# Editing a minibinder against a Chitinophaga DUF5655 protein

The target is a DUF5655 domain-containing protein from an unclassified Chitinophaga, and the sequence used may be just one domain of it.

Target sequence: MTTMNYIAENPQIAHFFAGKSEITKGLFNHFAAQFEKFGPLSFVSTKTMVAITAGDADSRRIAWVTQLGKNFVHVVFPFPELYPDNLCFVKMGQVPGSQQFNHHFRMYHNEDVNEEVKKYMQLAYTTIR

Starting binder, 63 residues: DAEDERIVRAARAGKPVPFATFPPHLRAFRNYFREAREEGGLSEADEQQFLARFVAYVRRRQQ

Folding the sequences together gives this model.
């Protein structure tokens, strides 16, 4: 069982992980590995967070890593509509003045990327512009 | 099981469902949210929104 080191392979985001636990780094790497099964990803550094694109760095941004905690990773999927029938999102809401509906996934364990989350990973890859 | 049904019934009636009345497995969600709130980025309103979605989810499955 081999999990790629997305942090080492993407030095442009490495500074966000400085001082973060091996648990949190492992969660990010597992999340990225599962997400990449649906298509190529790029990881873009913004001022405060990691953006994930569906393709190269200039491609549409389909997820945002908004918080790297002591033992968790927090990810936002900016879907173009609300998907309320789920248990995997701890929080959902419309961005004021837009048709962007942020769906919040907080990951504490690799197993939190379950079949429900994978369905939404695929949906993000195919529907978010 | 019986506690889940009471919670669903209260939500169908439009009543607020406080965390303290949840069954033990729902109490695990309460502990999760309490810890997540202490870590930031989630609020008591987020807990109430999640609870409402959970009750709606269970209700949909029982129709």

The site spans target strands carrying Val90, Lys91 and Arg106, loops carrying Phe72, Leu87 and Tyr108, and a helical stretch around Asp112. Every structure and outcome here comes from prediction, with nothing measured in an assay.

## Binder helices 2 and 3

The starting design has no reliable placement on the target. Trial 1 changes arginine 53 to glutamate in helix 3, where no contacts can be assigned. The edit likely makes a looser binder than the start and is dropped. The placement stays uncertain, so contacts cannot explain the cost of this charge reversal.

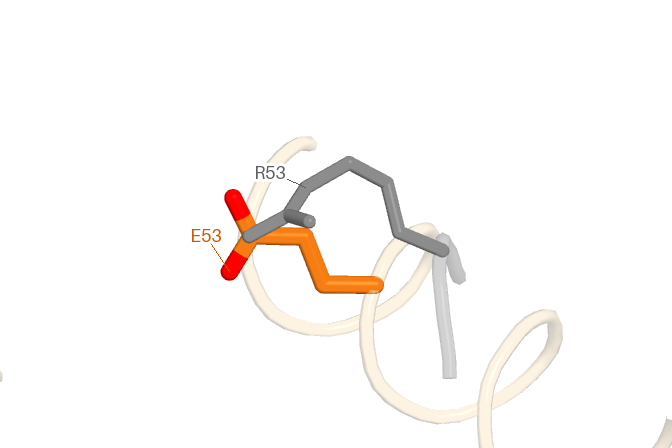
Arginine 53 to glutamate, with the old binder overlaid on the new pose, the old side chain gray and the new one orange; target residues, blue in these close-ups, are too distant to appear. Here and below, any dashes link polar atoms that lie close in one sampled model; the text follows the consensus of the predictions, so the two can differ.

Trial 2 changes glutamine 49 to glutamate, also in helix 3 and without known contacts. The predicted call is little effect on binding, and the edit is not kept. Adding a negative charge at nearly constant size leaves the pose unresolved.

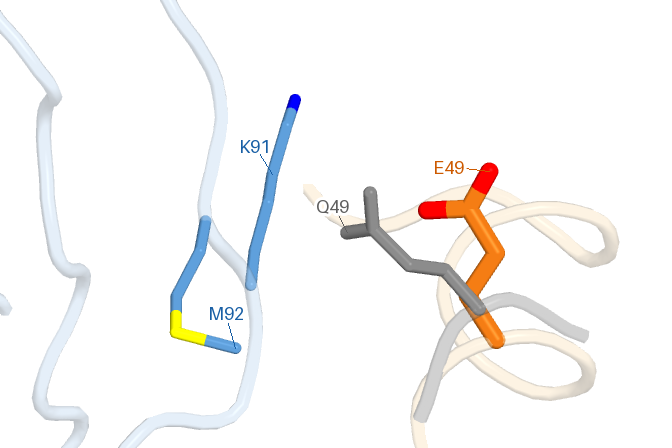
Glutamine 49 to glutamate, with target Lys91 and Met92.

Trial 3 changes phenylalanine 19 to glutamate in helix 2, again with no identifiable partner. When this edit is introduced, predicted binding holds steady, and the start is retained. With neither version convincingly docked, this says little about the ring's role.

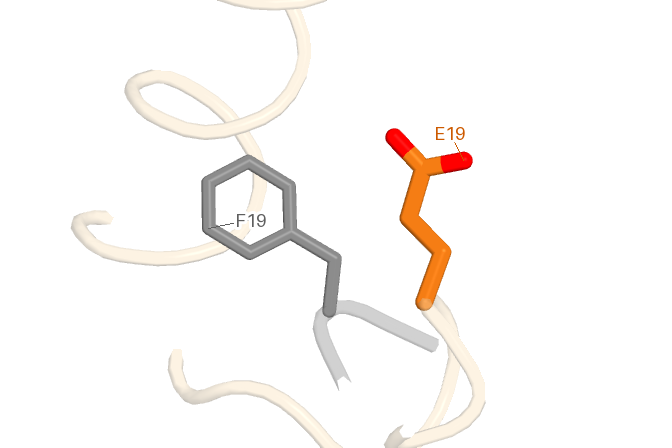
Phenylalanine 19 to glutamate, with the old binder overlaid on the new pose and no target residue in range.

Trial 4 changes tyrosine 32 to phenylalanine in helix 2, whose contacts are likewise undefined. Modelled binding is impaired, so tyrosine stays. Only a hydroxyl is removed, which suggests that it is useful, but the pose remains too uncertain to show how.

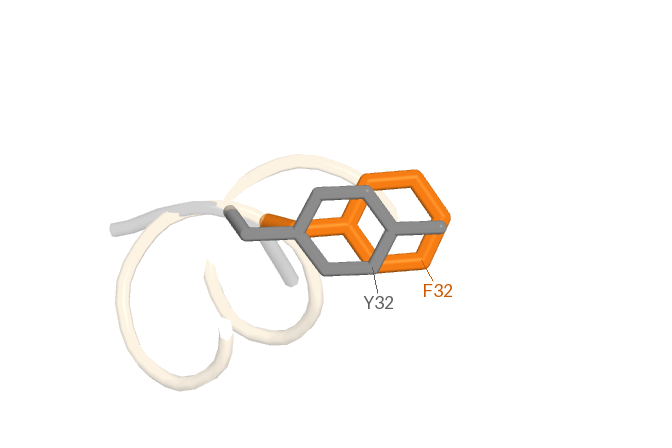
Tyrosine 32 to phenylalanine, with the old binder overlaid on the new pose and no target residue nearby.

Trial 5 changes glutamine 49 to tryptophan, at the position already tried with glutamate. Set against the start, the variant is inferior in predicted binding and is discarded. No dependable pose emerges. Since glutamate is tolerated, bulk or lost polarity may be the problem.

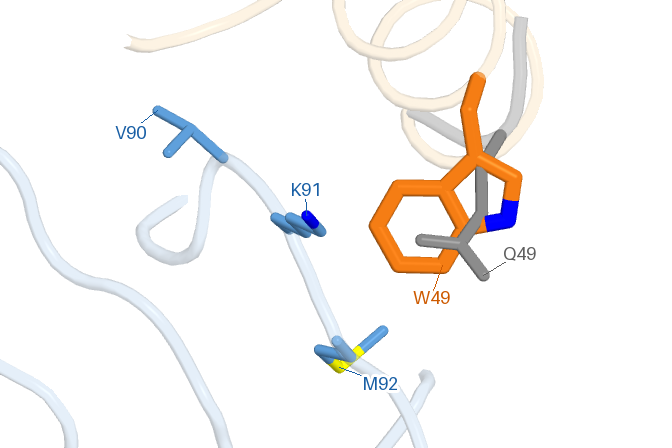
Glutamine 49 to tryptophan, with target Val90, Lys91 and Met92.

Trial 6 changes glutamate 35 to arginine in helix 2, where the old residue has no assignable contacts. This edit greatly improves predicted affinity and gives the new best design so far. The binder now takes a defined pose, although Arg35 makes no consistent contact with the target. Reversing the charge may ease repulsion from the binder's own Glu38 and Glu39, a turn along the helix, but that is an inference.

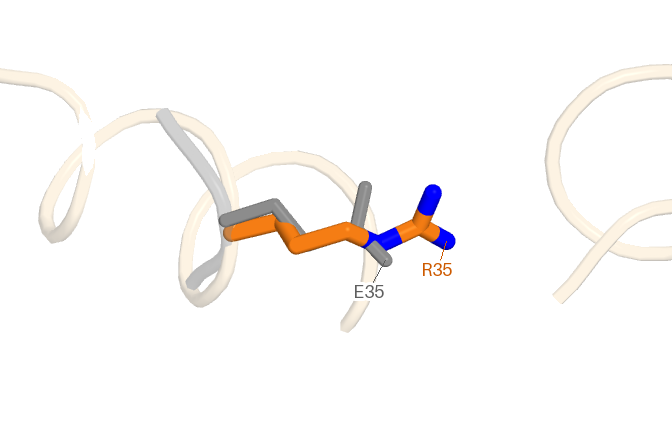
Glutamate 35 to arginine, with no target residue close enough to draw.

## Around target Lys91 and Leu87

Trial 7 changes aspartate 46 to glutamine in helix 3. The aspartate rests against target Lys91 and forms a salt bridge with it. The edit likely makes a far looser binder than the best design so far and is dropped. The pose becomes uncertain again. A neutral amide cannot replace the charge pairing, which probably helps hold helix 3 in place.

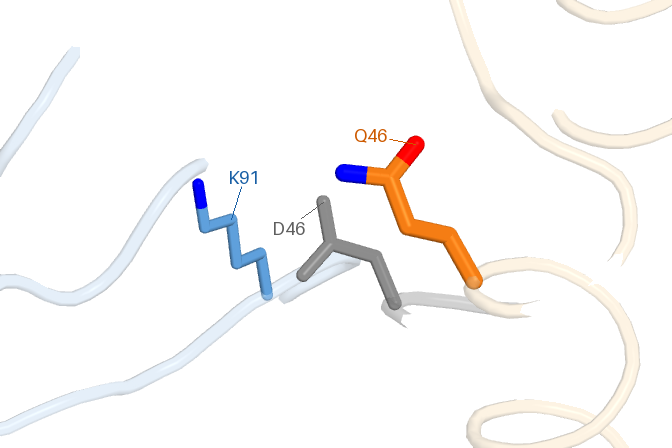
Aspartate 46 to glutamine, with target Lys91.

Trial 8 changes arginine 12 to asparagine in helix 1, where the arginine lies against target Leu87. The predicted call is reduced binding, so arginine stays. Asn12 has no lasting target contact, probably because it lacks the long carbon chain that lets arginine reach the leucine.

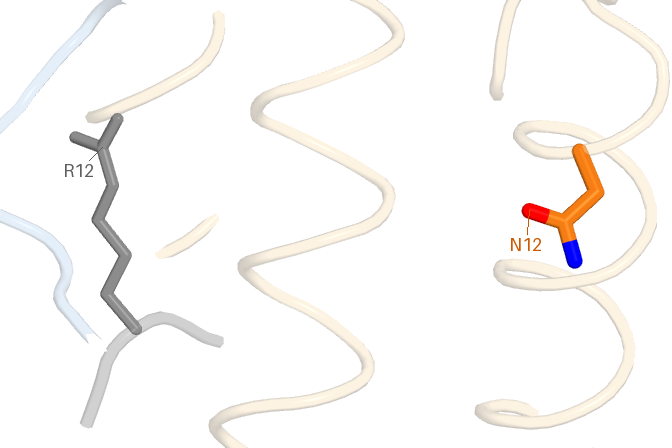
Arginine 12 to asparagine, with the old binder overlaid on the new pose and no target residue in range.

Trial 9 changes proline 24 to glutamine in helix 2, at a position with no regular target contact. With this edit, predicted binding improves greatly, and it is carried forward alongside Arg35. Gln24 also stays clear of the target, but binder Ala13 now packs against target Asn114. The benefit seems indirect: replacing proline restores a backbone NH and frees the chain, which may let the helices settle differently.

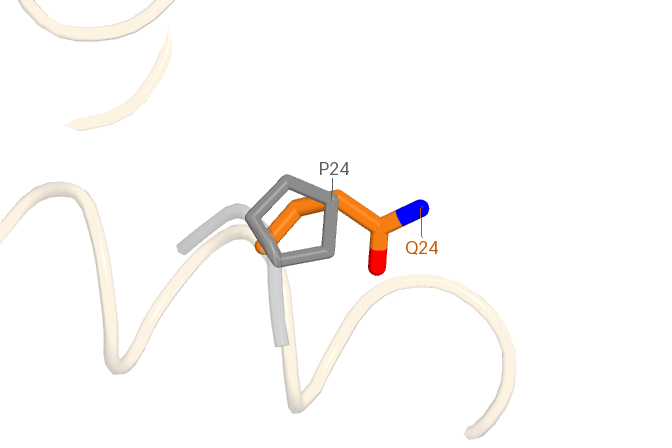
Proline 24 to glutamine, with no target residue nearby.

Trial 10 changes alanine 11 to leucine in helix 1, where the alanine only grazes target Leu87. Modelled binding is severely impaired, and the edit is rejected. Leu11 makes no more of that contact than alanine does. Binder Tyr32 loses its packing on target Val90, while binder Gln49 and Arg53 gain packing on target Met92 and Pro84, respectively. The larger side chain probably shifts the helices into a less favorable fit.

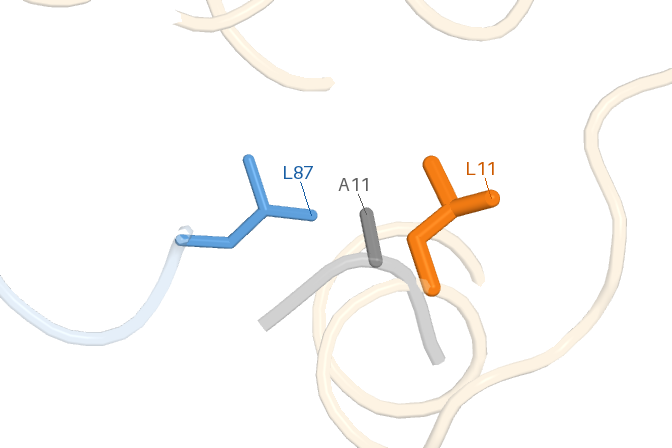
Alanine 11 to leucine, with target Leu87.

## Along binder helix 3

Trial 11 changes valine 55 to arginine, where the valine has no persistent target contact. Set against the best design so far, the variant is indistinguishable in predicted binding and is not adopted. Arg55 finds no partner either, so the position probably lies outside the interface.

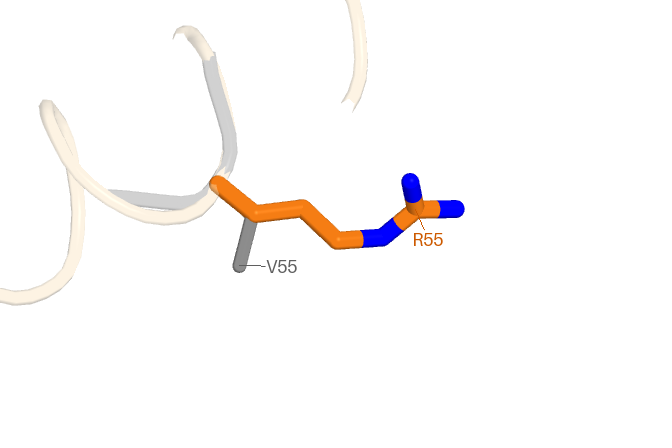
Valine 55 to arginine, with no target residue in range.

Trial 12 changes alanine 52 to glutamine, at another position without a stable target contact. The edit leaves predicted affinity about as it is, and alanine stays. Gln52 also makes no lasting contact. Both residues suit a helix, and there appears to be room for the longer one.

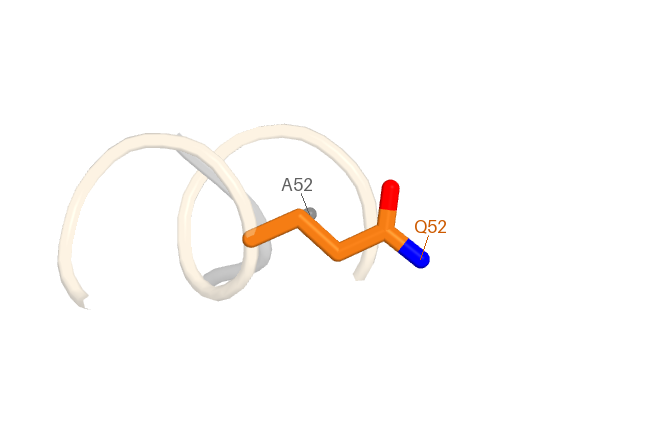
Alanine 52 to glutamine, with no target residue close enough to draw.

Trial 13 changes aspartate 46 to glutamate, revisiting the salt bridge and packing with target Lys91. The edit likely makes a looser binder and is dropped. Glu46 keeps both interactions, but binder Glu39 loses its salt bridge to target Arg106. The extra methylene may displace the binder enough to break that neighboring pair. Together with the glutamine trial, this suggests that both charge and short reach matter here.

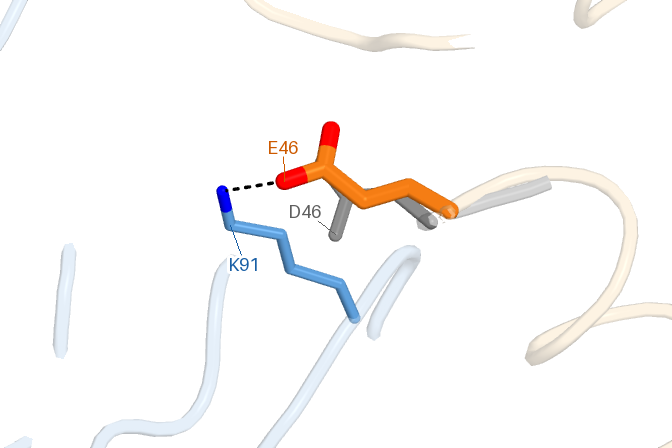
Aspartate 46 to glutamate, with target Lys91.

## Facing target Val90, Asn114 and Arg106

Trial 14 changes phenylalanine 33 to tyrosine in helix 2, where the ring packs on target Val90. The predicted call is essentially unchanged binding, and phenylalanine is retained. Tyr33 keeps the packing and adds a hydrogen bond to the Val90 backbone. Binder Arg12 gains a hydrogen bond to the target Leu87 backbone, and binder Arg53 gains one to target Asn86. However, Arg12 loses its hydrogen bond to the target Arg106 backbone and its salt bridge with target Asp112, and binder Ala13 leaves target Asn114. The gains and losses appear to cancel.

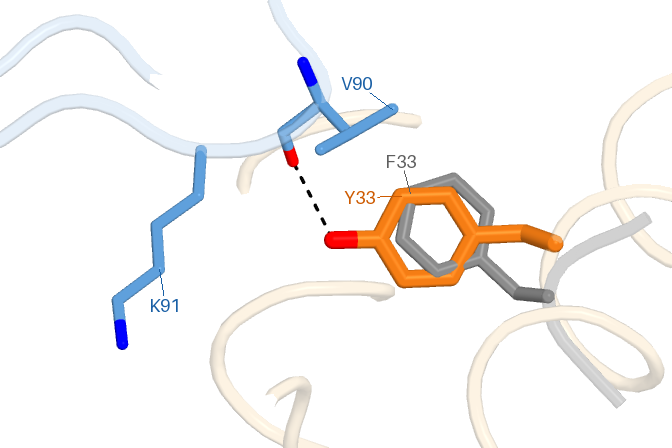
Phenylalanine 33 to tyrosine, with target Val90 and Lys91.

Trial 15 changes alanine 13 to tyrosine in helix 1, where the alanine sits against target Asn114. When tyrosine is introduced, predicted binding declines, so alanine stays. Tyr13 still meets Asn114 and hydrogen-bonds to the backbone of target Glu111, while binder Arg53 picks up target Pro84 and Asn86. Binder Arg12 again loses its links to target Arg106 and Asp112. The ring may push helix 1 out of position, though those losses cannot be the whole explanation, since the Tyr33 variant tolerates them.

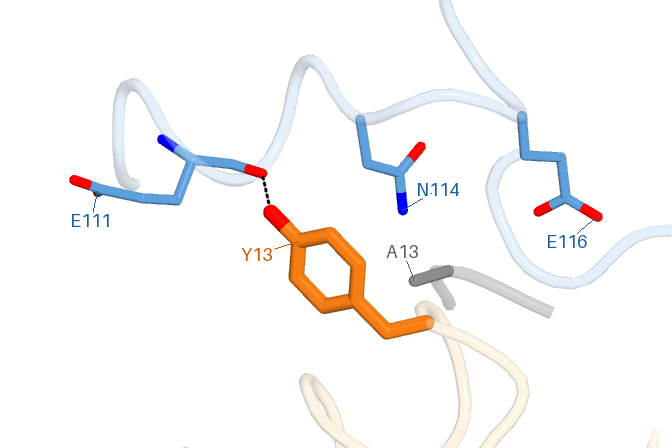
Alanine 13 to tyrosine, with target Glu111, Asn114 and Glu116.

Trial 16 changes glutamate 39 to lysine in helix 2. The glutamate forms a salt bridge with target Arg106, hydrogen-bonds to Tyr108, packs on Phe72 and Tyr108, and bonds to Gln67 through its own backbone. Modelled binding is severely impaired, and the edit is rejected. Lys39 keeps the aromatic packing, but a hydrogen bond to target Asn71 replaces the earlier polar contacts. Binder Arg12 loses target Asp112 and the Cys88 and Arg106 backbones, bonding to the Leu87 backbone instead, and binder Arg53 gains a bond to target Asn86. A positive charge near Arg106 probably turns attraction into repulsion and disturbs the wider interface.

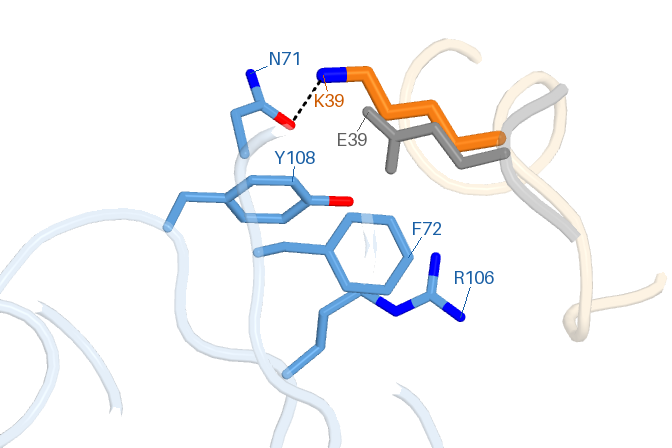
Glutamate 39 to lysine, with target Asn71, Phe72, Arg106 and Tyr108.

## The complete interface

The best design overall combines glutamate 35 to arginine with proline 24 to glutamine. It is predicted to bind far better than the start, with a confidently modelled interface in which Arg35 now packs on target Tyr108.

Final sequence: DAEDERIVRAARAGKPVPFATFPQHLRAFRNYFRRAREEGGLSEADEQQFLARFVAYVRRRQQ

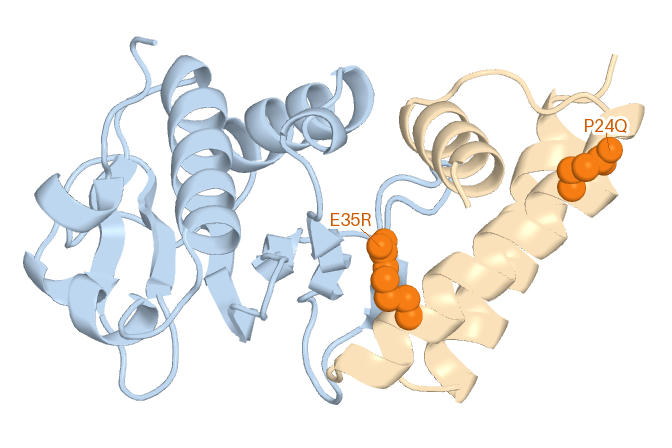
The whole final complex, with the target pale blue, the binder pale orange and side chains that differ from the start as orange spheres.

For this target, the predictions favor a nonpolar center bordered by matched charges. Binder Tyr32, Phe33, Leu42 and Phe50 cover target Val90, while binder Phe50, Phe54 and Tyr57 cover target Leu87. Position 32 does better with tyrosine than phenylalanine, and position 33 accepts either.

At the edges, they favor glutamate at binder position 39 for target Arg106 and Tyr108, and a short aspartate at 46 for target Lys91. Arginine at 12 reaches target Asp112 and nearby backbone, and arginine at 53 bonds to the backbone of target Asn86 and Phe89. Binder Arg60 and Arg61 pair with target Asp85, though neither is tested by an edit. Arginine at 35 and glutamine at 24 seem to help largely indirectly, while positions 52 and 55 tolerate the polar replacements tried.

The predictions argue against bulky residues at binder positions 11, 13 and 49, shortening Arg12, neutralizing or lengthening Asp46, and reversing the charge at 39 or 53.